Client: The target is a DUF2147 domain-containing protein from Aquabacterium sp.

Target sequence: MARILSTFLRRGALALSCLAGAAHAGDLPALAGRWLTANGNLEVDFQPCGDAWCGKVIRELGNQSMSRPGEAMDAADRAPIVGRTLVSDLRPGNCNTADDITYSLPSDCGTWYGTIYNRENGRSYDTTLQVDGEGRLVVRPYVGLPFIGRTLLWTRADDGLAPTAAGKPDTAHTAQAAK

Starting minibinder: MSSIEDLIRLIFKLLDAIENGNSFEEPVDLYEEIIEVAEELGISKEDLQMMISTFYKIRKALN

The predicted pose of the binder on its target:
């Protein structure tokens, strides 16, 4: 009895020392960090939340409508958005279940599944997230089946500055630098 | 009263809206209408999704 207990305690102590030193420090998913939404309205930071991943709004940069390009958003939910969770319950797809009947389902290991909130209409949708080969975050909200949805491209946030507010298009940067 | 023909027509409208790439709201609104019609007809959500997937596959194979 005592020998079996001491053997488990020694193995348990080795496992506990791994808690301090070896955990997760360098193995972040590609979606981790800060991203700008497709219309540039929001900067979203992806971080762990419980046993999943979440995207929290850290900056509001604009107010463009998603459904009416060029117009201001008339949001159904007018509550402040900074600090709220925009994307929730993100979990990796199953790499071992290839299935061609569901054309957007991840037979690949790079796709994440979760829920995205749309404050413009006040509704939440299922969504997939995947970082593509060009370093863009492919966000695809859908209803029912994954192919019943729309693809949005989010871009990684540089240094935390708003890209459209801070610098104007790249031609303006060149002219300003010459002064 | 909704019919099977009404459901099939709505499903093809949904598939057209997905292919056209307009707003996300149109596919969502059509899918919600399809759900309501399927419920009236006693079609389960699982069977409905199988129907939609089947029409999607057939349409892609013919195009």
């Amino acid at each position: 009895m005592a020998r079996i207990l001491s053997t488990f305690l020694r193995r348990g102590a080795l496992a506990l020392s791994c808690l301090a030193g070896a955990a997760h420090a360098g193995d972040l998913p590609a979606l981790a960090g800060r991203w700008l939404t497709a219309n540039g309205n929001l900067e979203v930071d992806f971080q762990p939340c419980g046993d999943a991943w979440c995207g929290k709004v850290i900056r509001e940069l604009g107010n463009q409508s998603m459904s009416r390009p060029g117009e201001a958003m008339d949001a159904a939910d007018r509550a402040p958005i900074v600090g709220r969770t925009l994307v929730s319950d993100l979990r990796p797809g199953n790499c071992n279940t290839a299935d061609d009947i569901t054309y957007s389902l991840p037979s690949d290991c790079g796709t994440w599944y979760g829920t995205i909130y749309n404050r413009e209409n006040g509704r939440s949708y299922d969504t997939t997230l995947q970082v593509d080969g060009e370093g863009r975050l492919v966000v695809r909200p859908y209803v029912g089946l994954p192919f019943i949805g729309r693809t949005l491209l989010w871009t990684r946030a540089d240094d935390g500055l708003a890209p459209t507010a801070a610098g104007k298009p790249d031609t303006a940067h060149t002219a300003q630098a010459a002064k | 009263m909704s019919s099977i023909e009404d459901l099939i027509r709505l499903i093809f409208k949904l598939l057209d809206a997905i292919e056209n790439g307009n707003s996300f709201e149109e596919p969502v609104d059509l899918y919600e209408e399809i759900i309501e019609v399927a419920e009236e007809l006693g079609i389960s959500k699982e069977d409905l999704q199988m129907m939609i997937s089947t029409f999607y596959k057939i349409r892609k194979a013919l195009n």

Consultant: All the structures and binding outcomes we discuss are computed predictions rather than measurements.

Client: What does p.Phe24Leu do to the binder?

Consultant: It makes a poorer predicted binder. On helix 2, Phe24 lies against the target's Tyr125, Pro141, Tyr142, Gly149 and Arg150. Leucine loses Tyr142, and binder Ile52 loses target Leu145. The smaller side chain probably covers this broad patch less well than a ring.

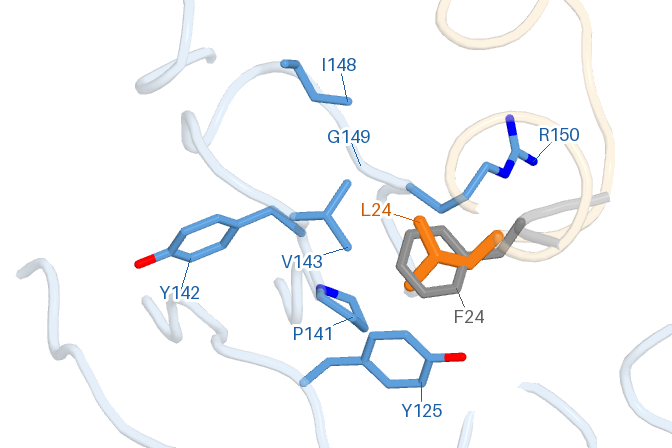
The p.Phe24Leu site near target Tyr125, Pro141, Tyr142 and Arg150, with the old side chain gray, the new one orange and target residues blue. The close-ups each come from a single predicted structure, whose polar contacts are dashed; a bond that most other predictions lack is treated as absent in the text.

Client: And p.Lys57Ile, on helix 3?

Consultant: Predicted binding is about the same, so the parent sequence stays. Lys57 rests against target Tyr103, while isoleucine finds no lasting partner, suggesting that this contact is dispensable.

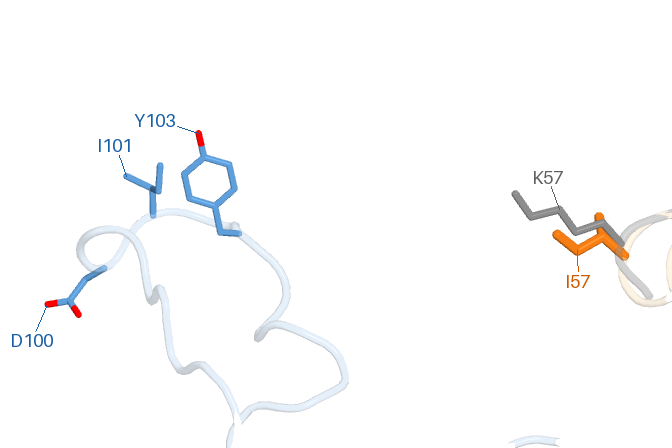
The p.Lys57Ile site with target Asp100, Ile101 and Tyr103.

Client: What about p.Lys60Asp, further along that helix?

Consultant: This design is a poorer predicted binder. Lys60 has no consistent contact with the target, and the aspartate variant cannot be placed with confidence, so contacts do not explain the result.

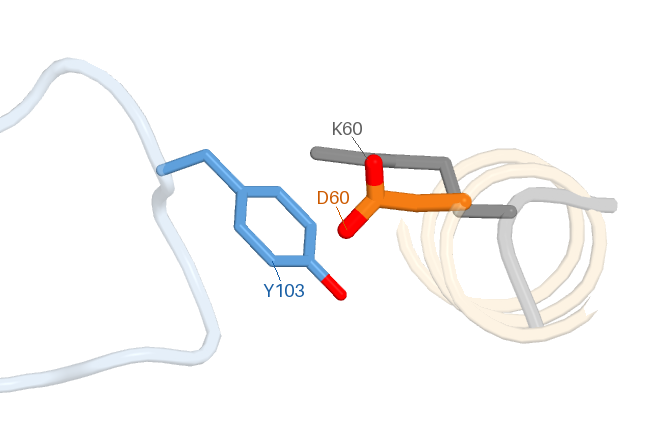
The p.Lys60Asp variant laid onto the parent's pose, beside target Tyr103.

Client: How does p.Ile52Thr + p.Ser53Thr fare?

Consultant: The pair gives a poorer predicted binder. Ile52, on helix 3, sits against Leu145 and Phe147 in a hydrophobic target loop, and Thr52 keeps only Phe147. Ser53 grazes the same residues, as does Thr53, which also brushes target Thr102. Reduced hydrophobic contact at position 52 is a plausible cause, but the two effects cannot be separated.

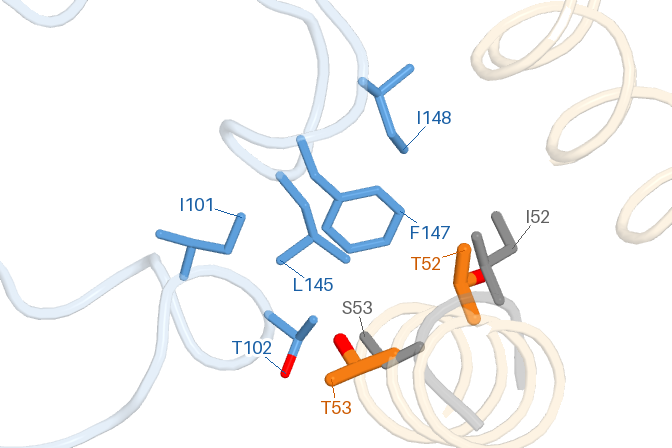
The p.Ile52Thr + p.Ser53Thr sites with target Thr102, Leu145 and Phe147.

Client: What happens with p.Glu32Asp, on helix 2?

Consultant: It is a better predicted binder and becomes the parent sequence. Both acids form a salt bridge with target Arg123. Aspartate is shorter and may hold that pairing with less flexibility, although the contacts alone do not distinguish them.

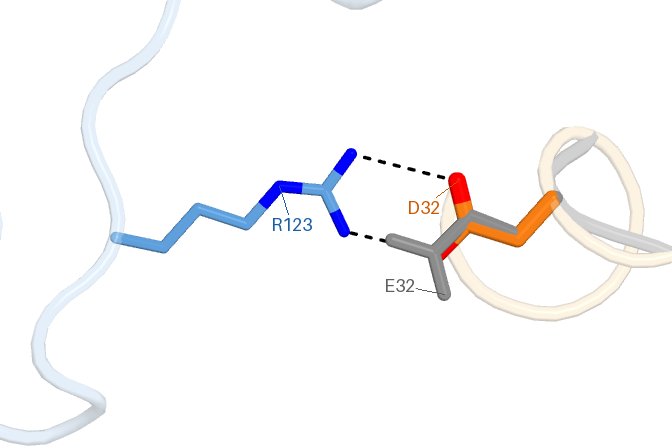
The p.Glu32Asp site with target Arg123, the old binder laid onto the new pose.

Client: And p.Ser53Ala on that new parent?

Consultant: It is a comparable predicted binder, and the parent sequence is unchanged. Alanine only skims target Leu145 and Phe147, just as serine does, so the hydroxyl seems to contribute little.

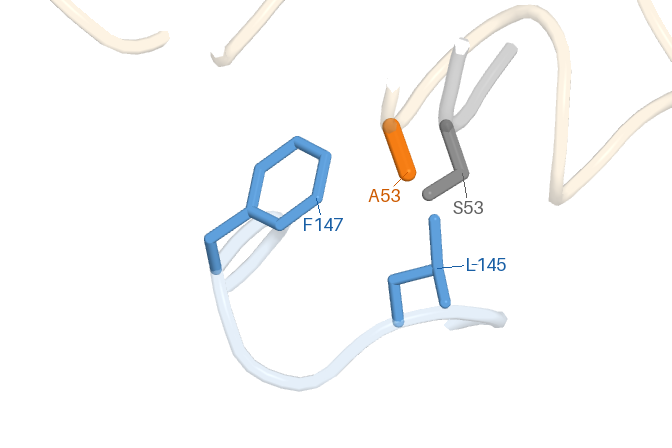
The p.Ser53Ala site with target Leu145 and Phe147.

Client: What does p.Leu14Ile do, on helix 1?

Consultant: The result is a far poorer predicted binder. Either residue meets Ile148 in the target loop, so no lost contact accounts for the drop. Isoleucine branches closer to the backbone, which may suit the helix or its local packing less well.

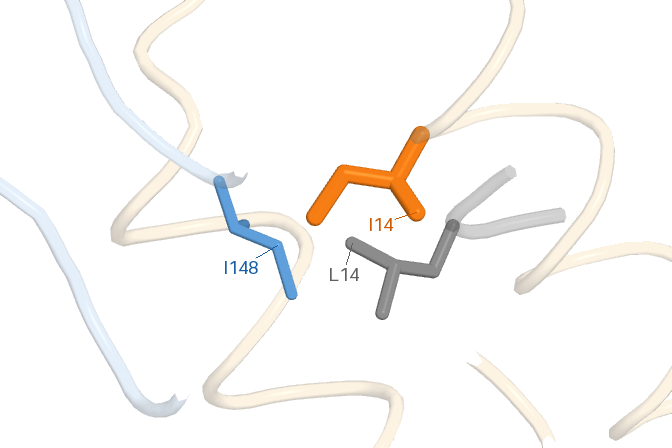
The p.Leu14Ile site with target Ile148.

Client: How about p.Leu14Val + p.Ile18Val, on the same helix?

Consultant: That is a poorer predicted binder than the parent sequence. Position 14 still touches target Ile148, position 18 still touches Phe147 and Ile148, and binder Leu15 now reaches Phe147. The smaller valines may fill the space less snugly, though neither can be blamed individually.

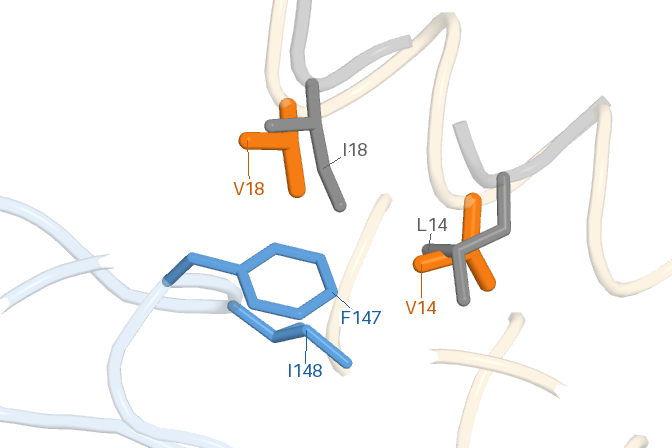
The p.Leu14Val + p.Ile18Val sites with target Phe147 and Ile148.

Client: What comes of p.Ile52Met?

Consultant: A poorer predicted binder. Methionine trades isoleucine's contacts with target Leu145 and Phe147 for Ile148. The binder shifts, and its Gly21 backbone gains a hydrogen bond to target Arg150. Since methionine is also hydrophobic, shape appears to matter here.

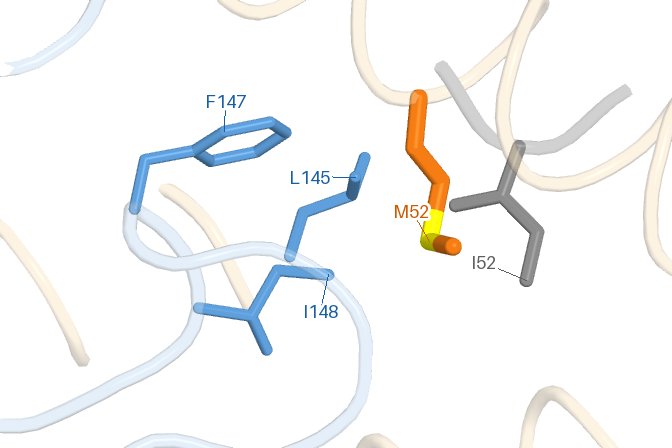
The p.Ile52Met site with target Leu145, Phe147 and Ile148.

Client: And p.Tyr56Leu, on helix 3?

Consultant: This one is a much poorer predicted binder. Tyrosine and leucine both lean on target Phe147, so the partner is unchanged. My inference is that an aromatic ring offers Phe147 a surface that leucine cannot match.

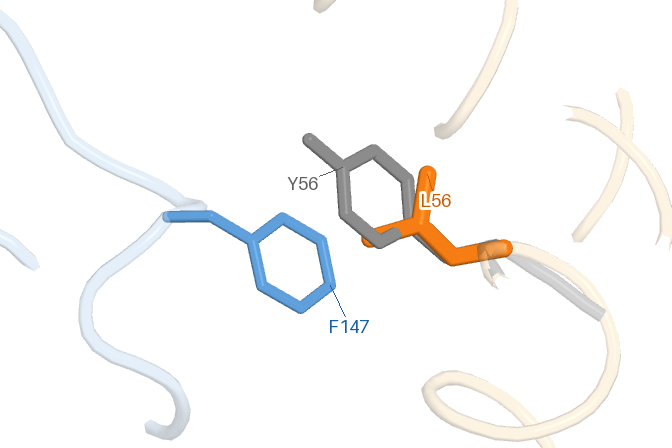
The p.Tyr56Leu site with target Phe147, the old binder laid onto the new pose.

Client: What is the effect of p.Gln49Leu, earlier in helix 3?

Consultant: It yields a better predicted binder and is carried forward with Asp32. Glutamine contacts target Leu145, while leucine covers Gly144 as well. A nonpolar side chain probably suits this greasy stretch of loop better than an amide.

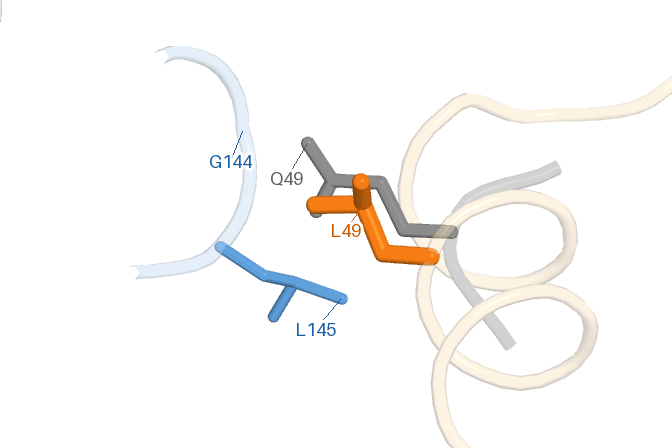
The p.Gln49Leu site with target Gly144 and Leu145.

Client: How does p.Pro27Lys + p.Ser53Ala compare?

Consultant: It is a far better predicted binder, and both substitutions join the parent sequence. On helix 2, Pro27 hardly reaches target Ile148, whereas lysine hydrogen bonds to the backbone of target Gly149. Removing proline may also steady the helix. Position 53 keeps its glancing contact with target Leu145 and Phe147. Because p.Ser53Ala alone changes little in an earlier parent, Lys27 is the likelier source of the gain.

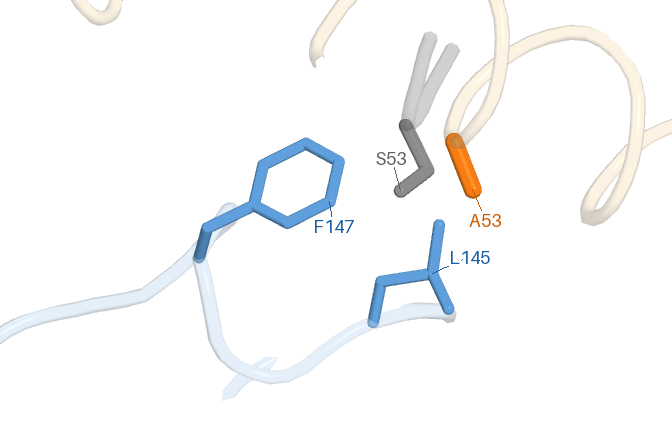
The p.Ser53Ala site in this design, with target Leu145 and Phe147.

Client: What about p.Ile52Asn?

Consultant: That makes a far poorer predicted binder. Asparagine gives up isoleucine's contact with target Leu145 and only brushes Phe147, although binder Tyr31 picks up target Ile148. A polar amide is presumably ill suited to these hydrophobic partners. Together with the threonine and methionine designs, this suggests that position 52 needs both isoleucine's shape and its nonpolar character.

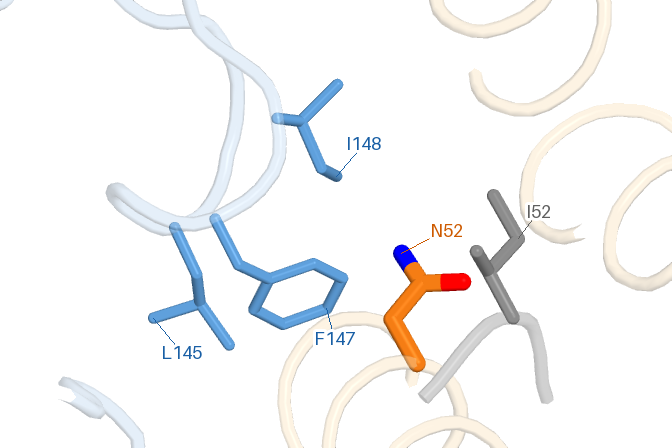
The p.Ile52Asn site with target Leu145, Phe147 and Ile148.

Client: And p.Ile18Val + p.Phe24Tyr?

Consultant: As a predicted binder it is roughly level with the parent sequence, which stays. Tyr24 retains phenylalanine's contacts and adds a hydrogen bond to the backbone of target Tyr142. Val18 keeps target Phe147 but loses Ile148. Elsewhere, binder Leu15 gains target Phe147, and binder Leu49 loses target Leu145. The gains and losses may cancel.

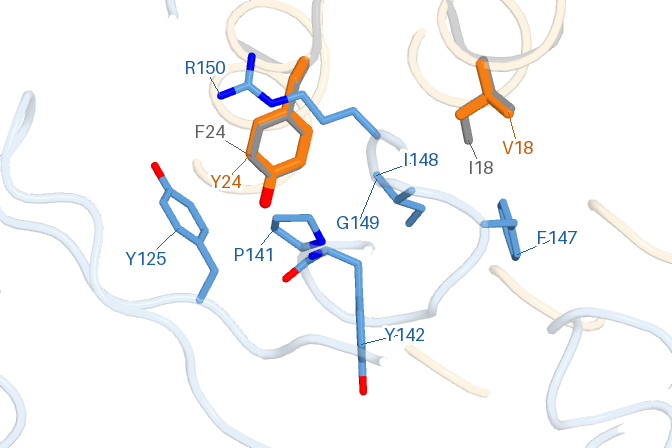
The p.Ile18Val + p.Phe24Tyr sites with target Tyr125, Tyr142, Phe147 and Ile148, the old binder laid onto the new pose.

Client: What does p.Phe24Gln do?

Consultant: It produces a poorer predicted binder. Glutamine hydrogen bonds to the backbone of target Ile148 and stays against Gly149 and Arg150, but loses the ring's contacts with Tyr125, Pro141 and Tyr142. As with leucine, reduced coverage of the patch is the likely cost.

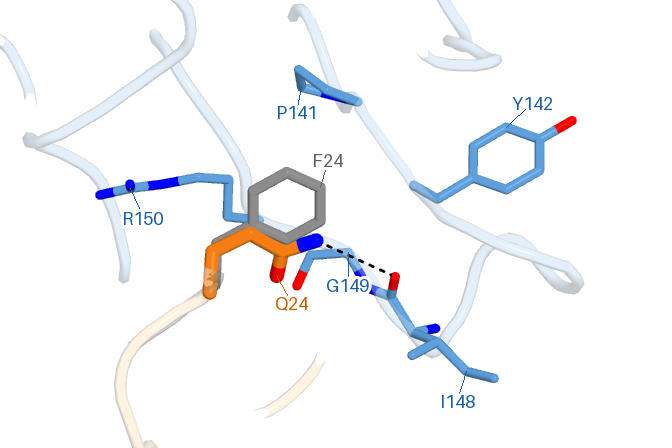
The p.Phe24Gln site with target Pro141, Tyr142, Ile148, Gly149 and Arg150, the old binder laid onto the new pose.

Client: Which design comes out best overall?

Consultant: The one carrying p.Pro27Lys + p.Glu32Asp + p.Gln49Leu + p.Ser53Ala. It is a far better predicted binder than the start, with a confidently modelled interface.

Its sequence: MSSIEDLIRLIFKLLDAIENGNSFEEKVDLYDEIIEVAEELGISKEDLLMMIATFYKIRKALN

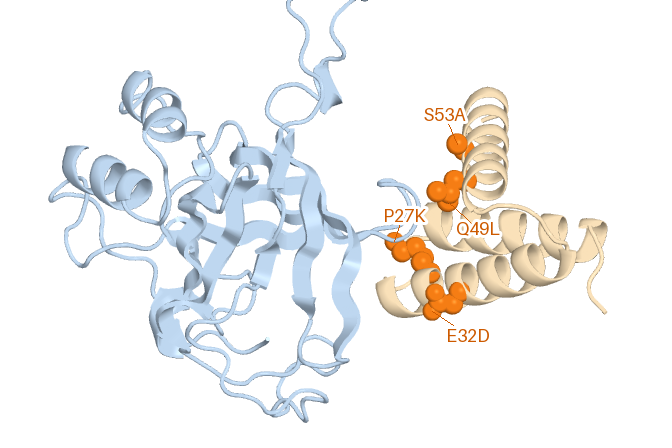
The final complex, with the target pale blue, the binder pale orange and side chains that differ from the start as orange spheres.

Client: So what does this target want from a binder?

Consultant: The predictions favor closely fitted hydrophobic side chains around the target loop from Val143 to Gly149. The binder supplies Leu14 against Ile148, Ile18 against Phe147 and Ile148, Leu49 against Gly144 and Leu145, and Ile52 against Leu145 and Phe147. Aromatic rings are favored at binder position 56, beside Phe147, and at 24, over the patch around Pro141 and Tyr142. Binder Val28 and Tyr31 also cover target Val143, though no substitution tests them.

Among polar contacts, the favored design pairs binder Asp32 with target Arg123 and binder Lys27 with the target's Gly149 backbone. It also has an untested salt bridge from binder Glu25 to target Arg150. Binder positions 53 and 57 look more tolerant.

The predictions argue against leucine or glutamine at 24, leucine at 56, isoleucine at 14, polar residues or methionine at 52 and, for unclear reasons, aspartate at 60. Around this loop, even swapping one hydrophobic side chain for another can cost much predicted binding.